Mutations in an antibody Fv directed at a winged helix-turn-helix regulator

The target is a winged helix-turn-helix transcriptional regulator from Actinomycetes, or possibly one domain of it: MLFAGTAAVGPGERYEYQYGLETAHLLDVDWTAYAETLASLGNPVRLSILRAVLGGTETVAQLVEELGAGTAGQIYHHVNQLLAQGWLAAHARSRYRIPAPRVIPLLAILTAATGGN

The starting binder is an antibody Fv: VH: DVQLQESGPSLVKPSQTLSLTCSVTGDSIKDDLWSWIRKFPGNRLEYMGYVFNAGDKNYNPSLKSRISITRDTSKNQYYLDLNSVTTEDTATYYCANGDLEYWGQGTLVTVSA VL: DIVLTQSPATLSVTPGNSVSLSCRASQSVLGSLHWYQQKSHESPRLLIKYSSQRVSGIPSRFSGSGSGTDFTLSINSVETEDFGMYFCQQGFDLPFTFGGGTKLEIK

Here is the predicted structure of the unmutated complex.
């Protein structure tokens, strides 16, 4: 099992990533260990946050304005869930980015979720 | 880099309003949520609430009708008002940012006749 | 409100020994559980965020684990400077809540 990608997202942001595991090895690990990480992506607001952050948005204030839904506390609740699972990290105080090693994996998960059609 | 400092009276009489100021230096308050927390005698910590802007605030239900948190971005300060205090409101009051990573030094407020 | 129960309330330890502090939540907080140290006359100091992420500048003898409702702060080879109160805090739902604390005493 192999995935690889390159992506140019936002001004001056380029990402490259490639990762592989043998299928036999992947079938031998405890799959339930990944449930929280995958569940953190299973929400429309959290996916919208990740899309906005990938496009250059960095702060809760900017997210509240851009997404136009919910209070700052509600947005921060979702940001905290993404931070807990490593889909976001603080780049500076109160400024968030998707960690560079996580960008291509996120896009690969979304690609797979389209069902290939 | 960011520093928070509480200021205000250390003694307040019952039934009065407790008013505190948090002065923030090293960053603008516009980009975060800003919180108040208090620690009672006996080491119990209580989250009081946050302010983001005039229409975006959240208060602990235990304090709902008595609490107001406001901010002034031109002074880079935010404020706590707690109405109708009793001796049970005696505590050390802290200001902190939204993820509770940066805290002020705390100010002890005693409510007594 | 989410209730956090810390145990034990007091833990006496000889420097050099290792200890574990427990925090249990009344409902799942997923990974949004944070640990603070507070020494006398000081503000709380964040040690571990999101259950297991040590904050920059915190000694490697501190580590955290757990998810959902059961969380542990471990201190390997306790030093005399580690004396004080330890609090857990959930950041999952407003209002945020804190545990009742564990007092770490050095024999």

The site is mostly helical, taking in target Glu36, Val60, Ala61 and residues from Ala72 to Gln85, along with Thr71, Arg93 and Ser94 in loops and Tyr96 in a strand. Binder residues are marked VH or VL and numbered sequentially along each chain, not by an antibody scheme; unmarked residues are the target's. All structures and binding outcomes here are computed, not measured. Each trial modifies the template, the best design so far.

In trial 1, valine in place of VH Leu33 leaves predicted binding about where it was. Leucine in this CDR-H1 position rests against Ala72, while valine, in a shifted pose, also meets Tyr76. Hydrogen bonds to Ser94 change hands and one to Asn80 disappears, so gains and losses may cancel. The starting design remains the template.

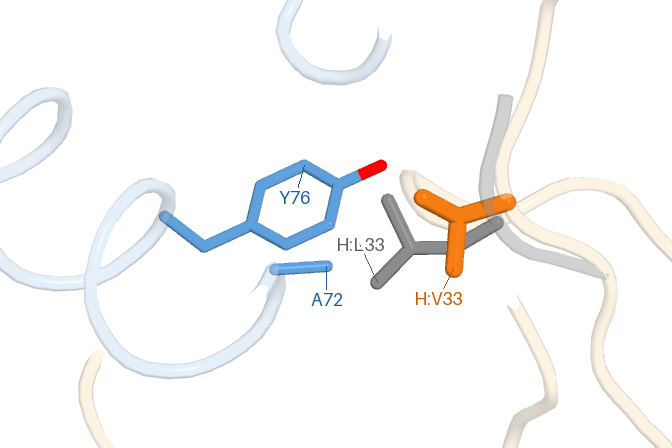
Valine (orange) in place of VH Leu33 (gray) near target Ala72 and Tyr76 (blue), with the old binder laid onto the new pose. Throughout, dashed lines are the polar contacts of just the one model drawn; the text goes by what most predictions agree on, which may be fewer bonds.

In trial 2, glutamate in place of VH Ser28 and histidine in place of VL Tyr50 render the modelled binder far less sticky toward the target. The CDR-H1 serine has no steady contact, whereas the CDR-L2 tyrosine hydrogen-bonds to Asn80 and lies across Asn80, Leu83 and Ala84. A smaller, more polar ring may cover this patch poorly, but the variant has no reliable pose and neither mutation is isolated. Both are dropped.

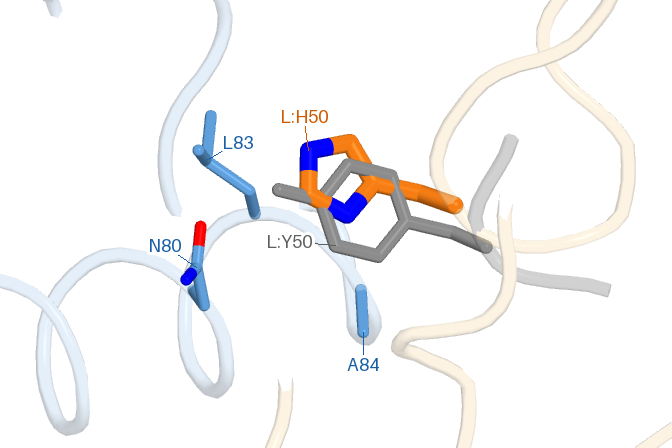
Histidine in place of VL Tyr50, with target Asn80, Leu83 and Ala84.

Trial 3 puts valine in place of VL Ser32 and tyrosine in place of VL Phe92, and the prediction, in short, is far better binding. In CDR-L1, serine only grazes Asn80 and Ala84, while valine settles against Asn80. In CDR-L3, tyrosine keeps the backbone hydrogen bond and packing with His77 and extends to Gln81. Elsewhere, VL Gln53 gains a hydrogen bond to the Leu83 backbone and VL Ser67 loses one to Glu36. Fuller coverage of the helix plausibly explains the gain, though the credit cannot be divided. Both mutations enter the template.

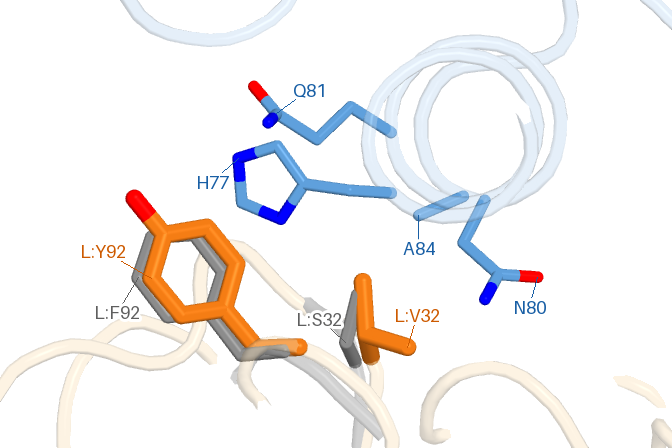
Tyrosine in place of VL Phe92 and valine in place of VL Ser32, with target His77, Asn80, Gln81 and Ala84.

In trial 4, methionine in place of VH Gly98 improves predicted affinity. Glycine in this CDR-H3 position hardly reaches Tyr76, whereas methionine lays a flexible, nonpolar side chain against it, probably filling a gap. New contacts also join VH Leu33 to Val60 and VH Trp34 to Arg93, and VH Asp99 hydrogen-bonds to Tyr76. The methionine is carried forward.

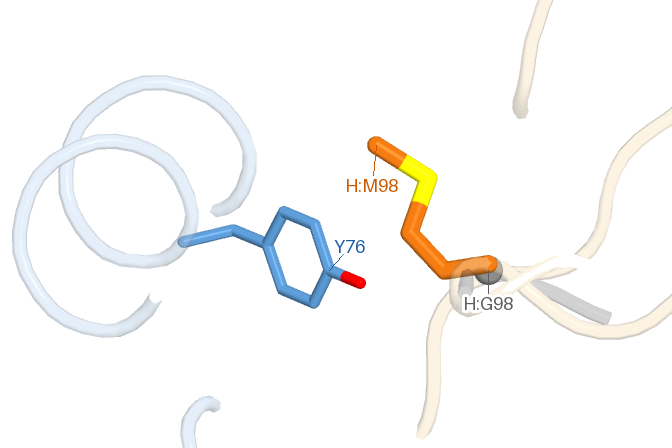
Methionine in place of VH Gly98, with target Tyr76.

With arginine in place of VH Met98 and aspartate in place of VL Gly31 in trial 5, computed affinity falls sharply. In the template, the methionine contacts Tyr76 and the CDR-L1 glycine skims Ala84. Charged groups may be costly to bury at either spot, but no dependable pose emerges to show this. The template stands.

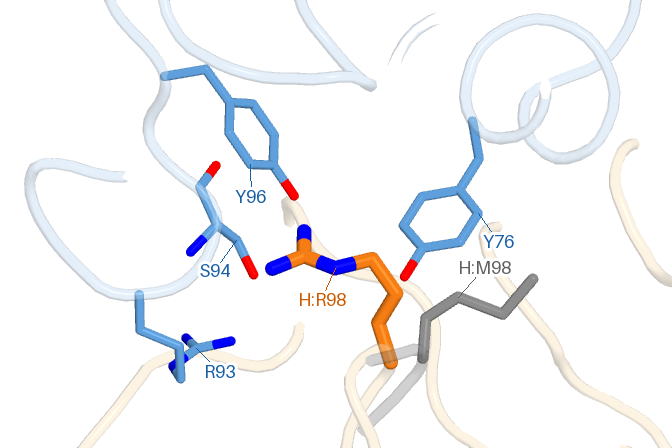
Arginine in place of VH Met98, laid onto the earlier design's pose, with target Tyr76, Arg93, Ser94 and Tyr96.

The trial 6 variant, with alanine in place of VH Asp99 and serine in place of VL Gly91, is expected to stay level with the template. Alanine in CDR-H3 gives up the hydrogen bond and most of the contact with Tyr76, while serine in CDR-L3 preserves a backbone hydrogen bond to Asn80. VL Phe96 leaves Tyr76, and Glu36 trades contact with VL Leu30 for a hydrogen bond with VL Ser67. The aspartate appears dispensable in this pairing. Neither mutation is kept.

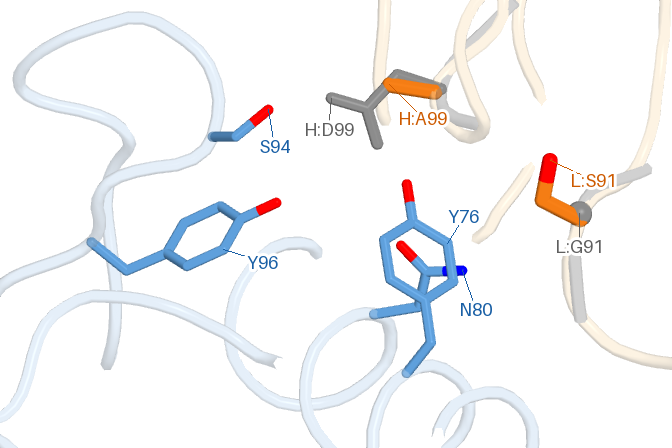
Alanine in place of VH Asp99 and serine in place of VL Gly91, with target Tyr76, Asn80, Ser94 and Tyr96.

In trial 7, serine in place of VL Leu30 and asparagine in place of VL Tyr92 leave predicted binding essentially unmoved. The CDR-L1 leucine's contact with Glu36 gives way to faint ones with Gln81, Ala84 and Gln85, and VL Phe96 loses Tyr76. Asparagine retains the backbone bond to His77 and adds a hydrogen bond to Gln81, which may offset the missing ring. The template is unchanged.

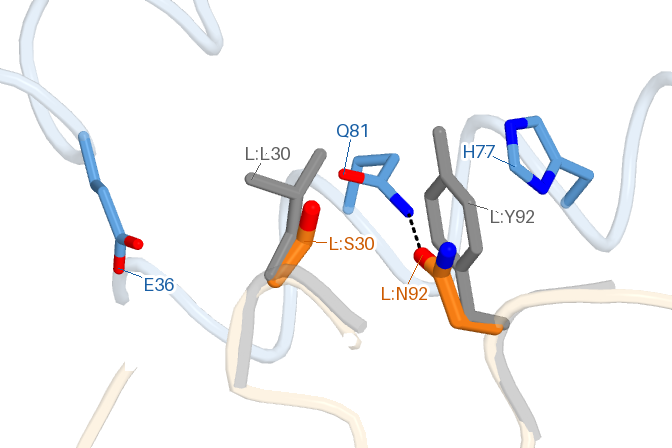
Asparagine in place of VL Tyr92 and serine in place of VL Leu30, with target Glu36, His77 and Gln81.

In trial 8, serine in place of VL Gly91, now alone, renders the modelled binder no more or less sticky. The hydrogen bond to Asn80 comes from the backbone, so either residue can supply it. VL Leu30 again parts from Glu36 at no evident cost. Glycine stays.

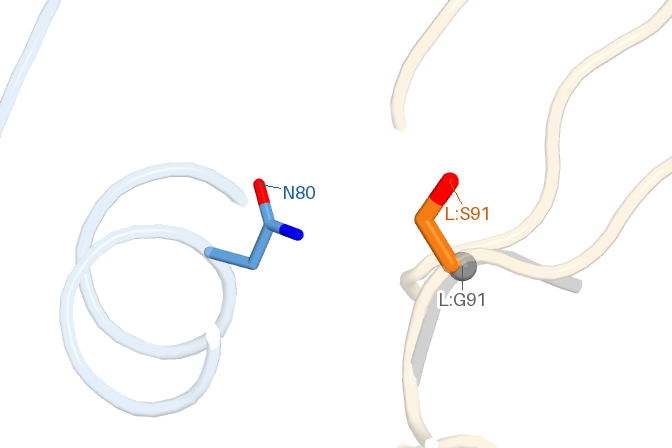
Serine in place of VL Gly91, with target Asn80.

Trial 9 puts lysine in place of VH Asp56 and serine in place of VL Tyr92, and the prediction is far worse binding. The CDR-H2 aspartate fits against Thr71 and Ala72 and hydrogen-bonds to the Ala72 backbone, a role that a long, positive side chain is unlikely to fill. Serine also removes the ring beside His77 and Gln81. Trial 7 tolerates losing that ring, which casts suspicion on lysine, but without a trustworthy pose or separate variants the cause stays open. Both are discarded.

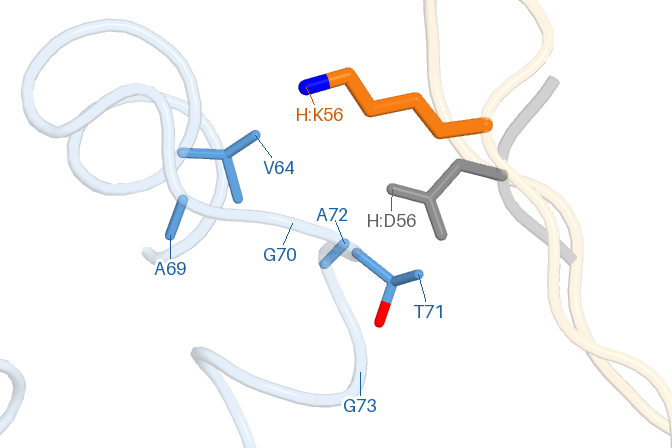
Lysine in place of VH Asp56, with target Val64 and Ala69 through Gly73.

In trial 10, leucine in place of VH Phe52 leaves predicted affinity about as it is. Both residues reach from CDR-H2 to Ala61 and Ala72, suggesting that these alanines call for a nonpolar partner that need not be aromatic. Changes elsewhere, including a hydrogen bond from VH Asp99 to Tyr96, bring no net gain. Phenylalanine is retained.

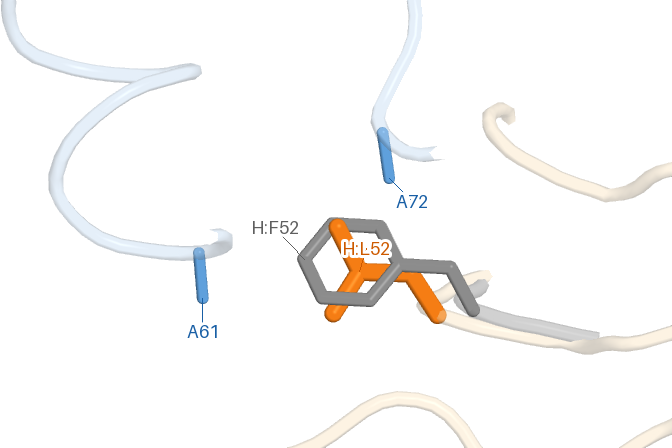
Leucine in place of VH Phe52, with target Ala61 and Ala72.

With leucine in place of VL Tyr50 in trial 11, computed affinity falls. Leucine still covers Leu83 and Ala84 but loses both the hydrogen bond and the packing with Asn80, and VH Trp34 separates from Arg93. This single mutation suggests that nonpolar contact alone cannot replace tyrosine's hold on Asn80. The template keeps tyrosine.

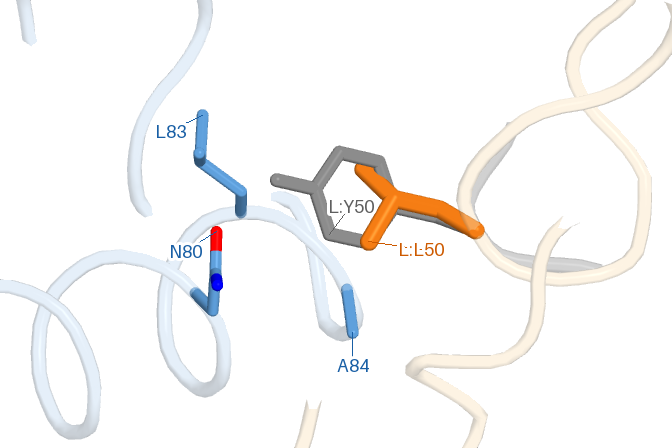
Leucine in place of VL Tyr50, with target Asn80, Leu83 and Ala84.

The trial 12 variant, with glycine in place of VH Asn58, has an expected affinity level with the template's. Neither residue at this CDR-H2 position engages the target steadily, and a new backbone hydrogen bond from VL Leu30 to Gln85 makes no apparent difference. The mutation is not adopted.

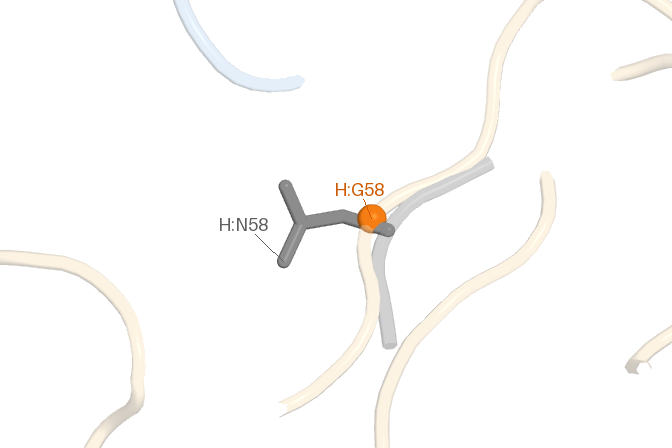
Glycine in place of VH Asn58, with no target residue near enough to draw.

In trial 13, serine in place of VH Asp32 and tryptophan in place of VH Tyr50 shift predicted binding unfavorably. The CDR-H1 aspartate forms a salt bridge with Arg93 and a hydrogen bond to Ser94, whereas serine merely brushes Ser94. In CDR-H2, tryptophan stays against Gly73 but lacks tyrosine's hydrogen bond to its backbone. VL Phe96 also loses Tyr76. The missing polar contacts at either position could be responsible, and neither mutation is kept.

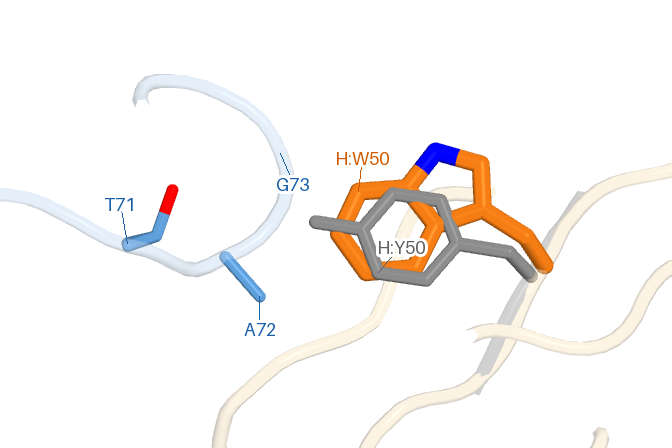
Tryptophan in place of VH Tyr50, with target Thr71, Ala72 and Gly73.

In trial 14, aspartates in place of VH Tyr50 and VL Leu30 render the modelled binder less sticky. The first abandons Gly73, and the second sets a negative charge close to Glu36. VH Leu33 also loses Val60, and VH Asp99 loses Tyr76. Lost contact and charge repulsion are both plausible causes and cannot be separated here. The template stands.

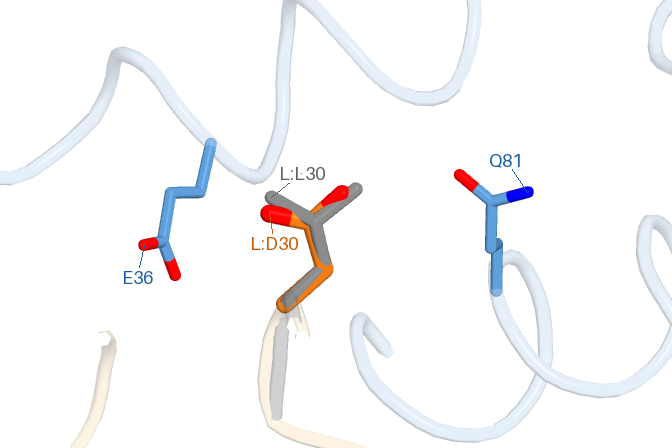
Aspartate in place of VL Leu30, with target Glu36 and Gln81.

Trial 15 puts isoleucine in place of VH Met98 and histidine in place of VL Tyr92, and the prediction is little or no change. Isoleucine meets Tyr76 as methionine does, consistent with a preference for nonpolar bulk. Histidine keeps the backbone bond to His77 without tyrosine's packing against His77 and Gln81. Neither is carried forward.

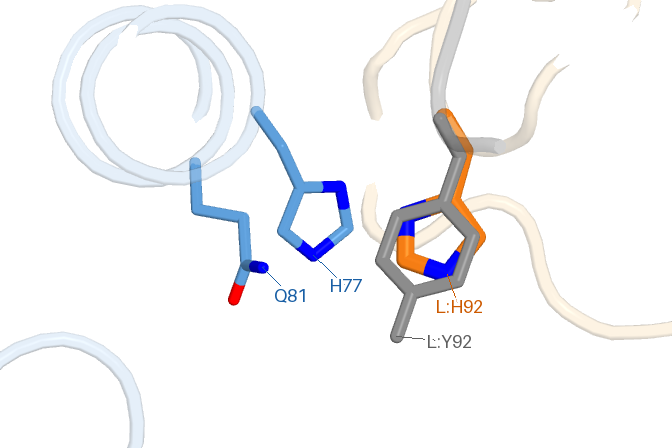
Histidine in place of VL Tyr92, with target His77 and Gln81.

The best design overall comes from trial 4 and is predicted to bind far better than the start, with a confidently modelled interface. It carries methionine in place of VH Gly98, valine in place of VL Ser32 and tyrosine in place of VL Phe92: VH: DVQLQESGPSLVKPSQTLSLTCSVTGDSIKDDLWSWIRKFPGNRLEYMGYVFNAGDKNYNPSLKSRISITRDTSKNQYYLDLNSVTTEDTATYYCANMDLEYWGQGTLVTVSA VL: DIVLTQSPATLSVTPGNSVSLSCRASQSVLGVLHWYQQKSHESPRLLIKYSSQRVSGIPSRFSGSGSGTDFTLSINSVETEDFGMYFCQQGYDLPFTFGGGTKLEIK

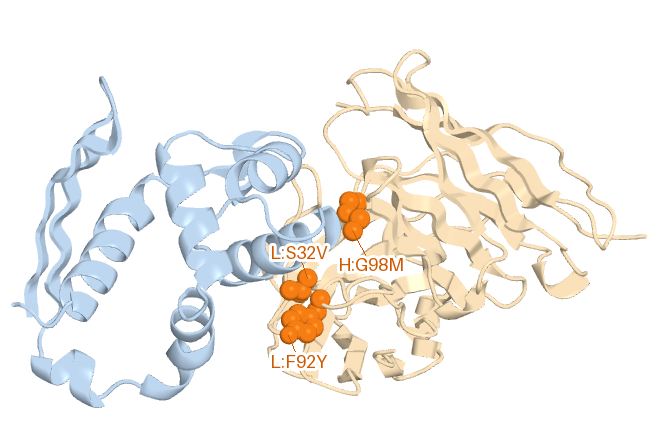
The final complex, with the target pale blue, the binder pale orange and side chains that differ from the start as orange spheres.

The predictions favor a binder that covers the target helix from Ala72 to Ala84 closely. That means a nonpolar side chain such as methionine or isoleucine at VH 98 against Tyr76, tyrosine at VL 50 for Asn80, Leu83 and Ala84, and valine at VL 32 together with tyrosine at VL 92. Asparagine and histidine, which keep the backbone bond to His77, are also tolerated at VL 92 in the pairs tried. On the less certain evidence of paired mutations, the predictions favor retaining VH Tyr50 and VH Asp56 for the backbone of Gly73 and Ala72, and VH Asp32 for Arg93 and Ser94. VH 33 and VH 52 accept smaller nonpolar residues, and VH 58, VH 99 and VL 91 show some latitude. The changes to avoid are those that strip the polar contacts of VL Tyr50 or those VH anchors and, more tentatively, those that put positive charge at VH 56 or VH 98, or negative charge at VL 30 or VL 31.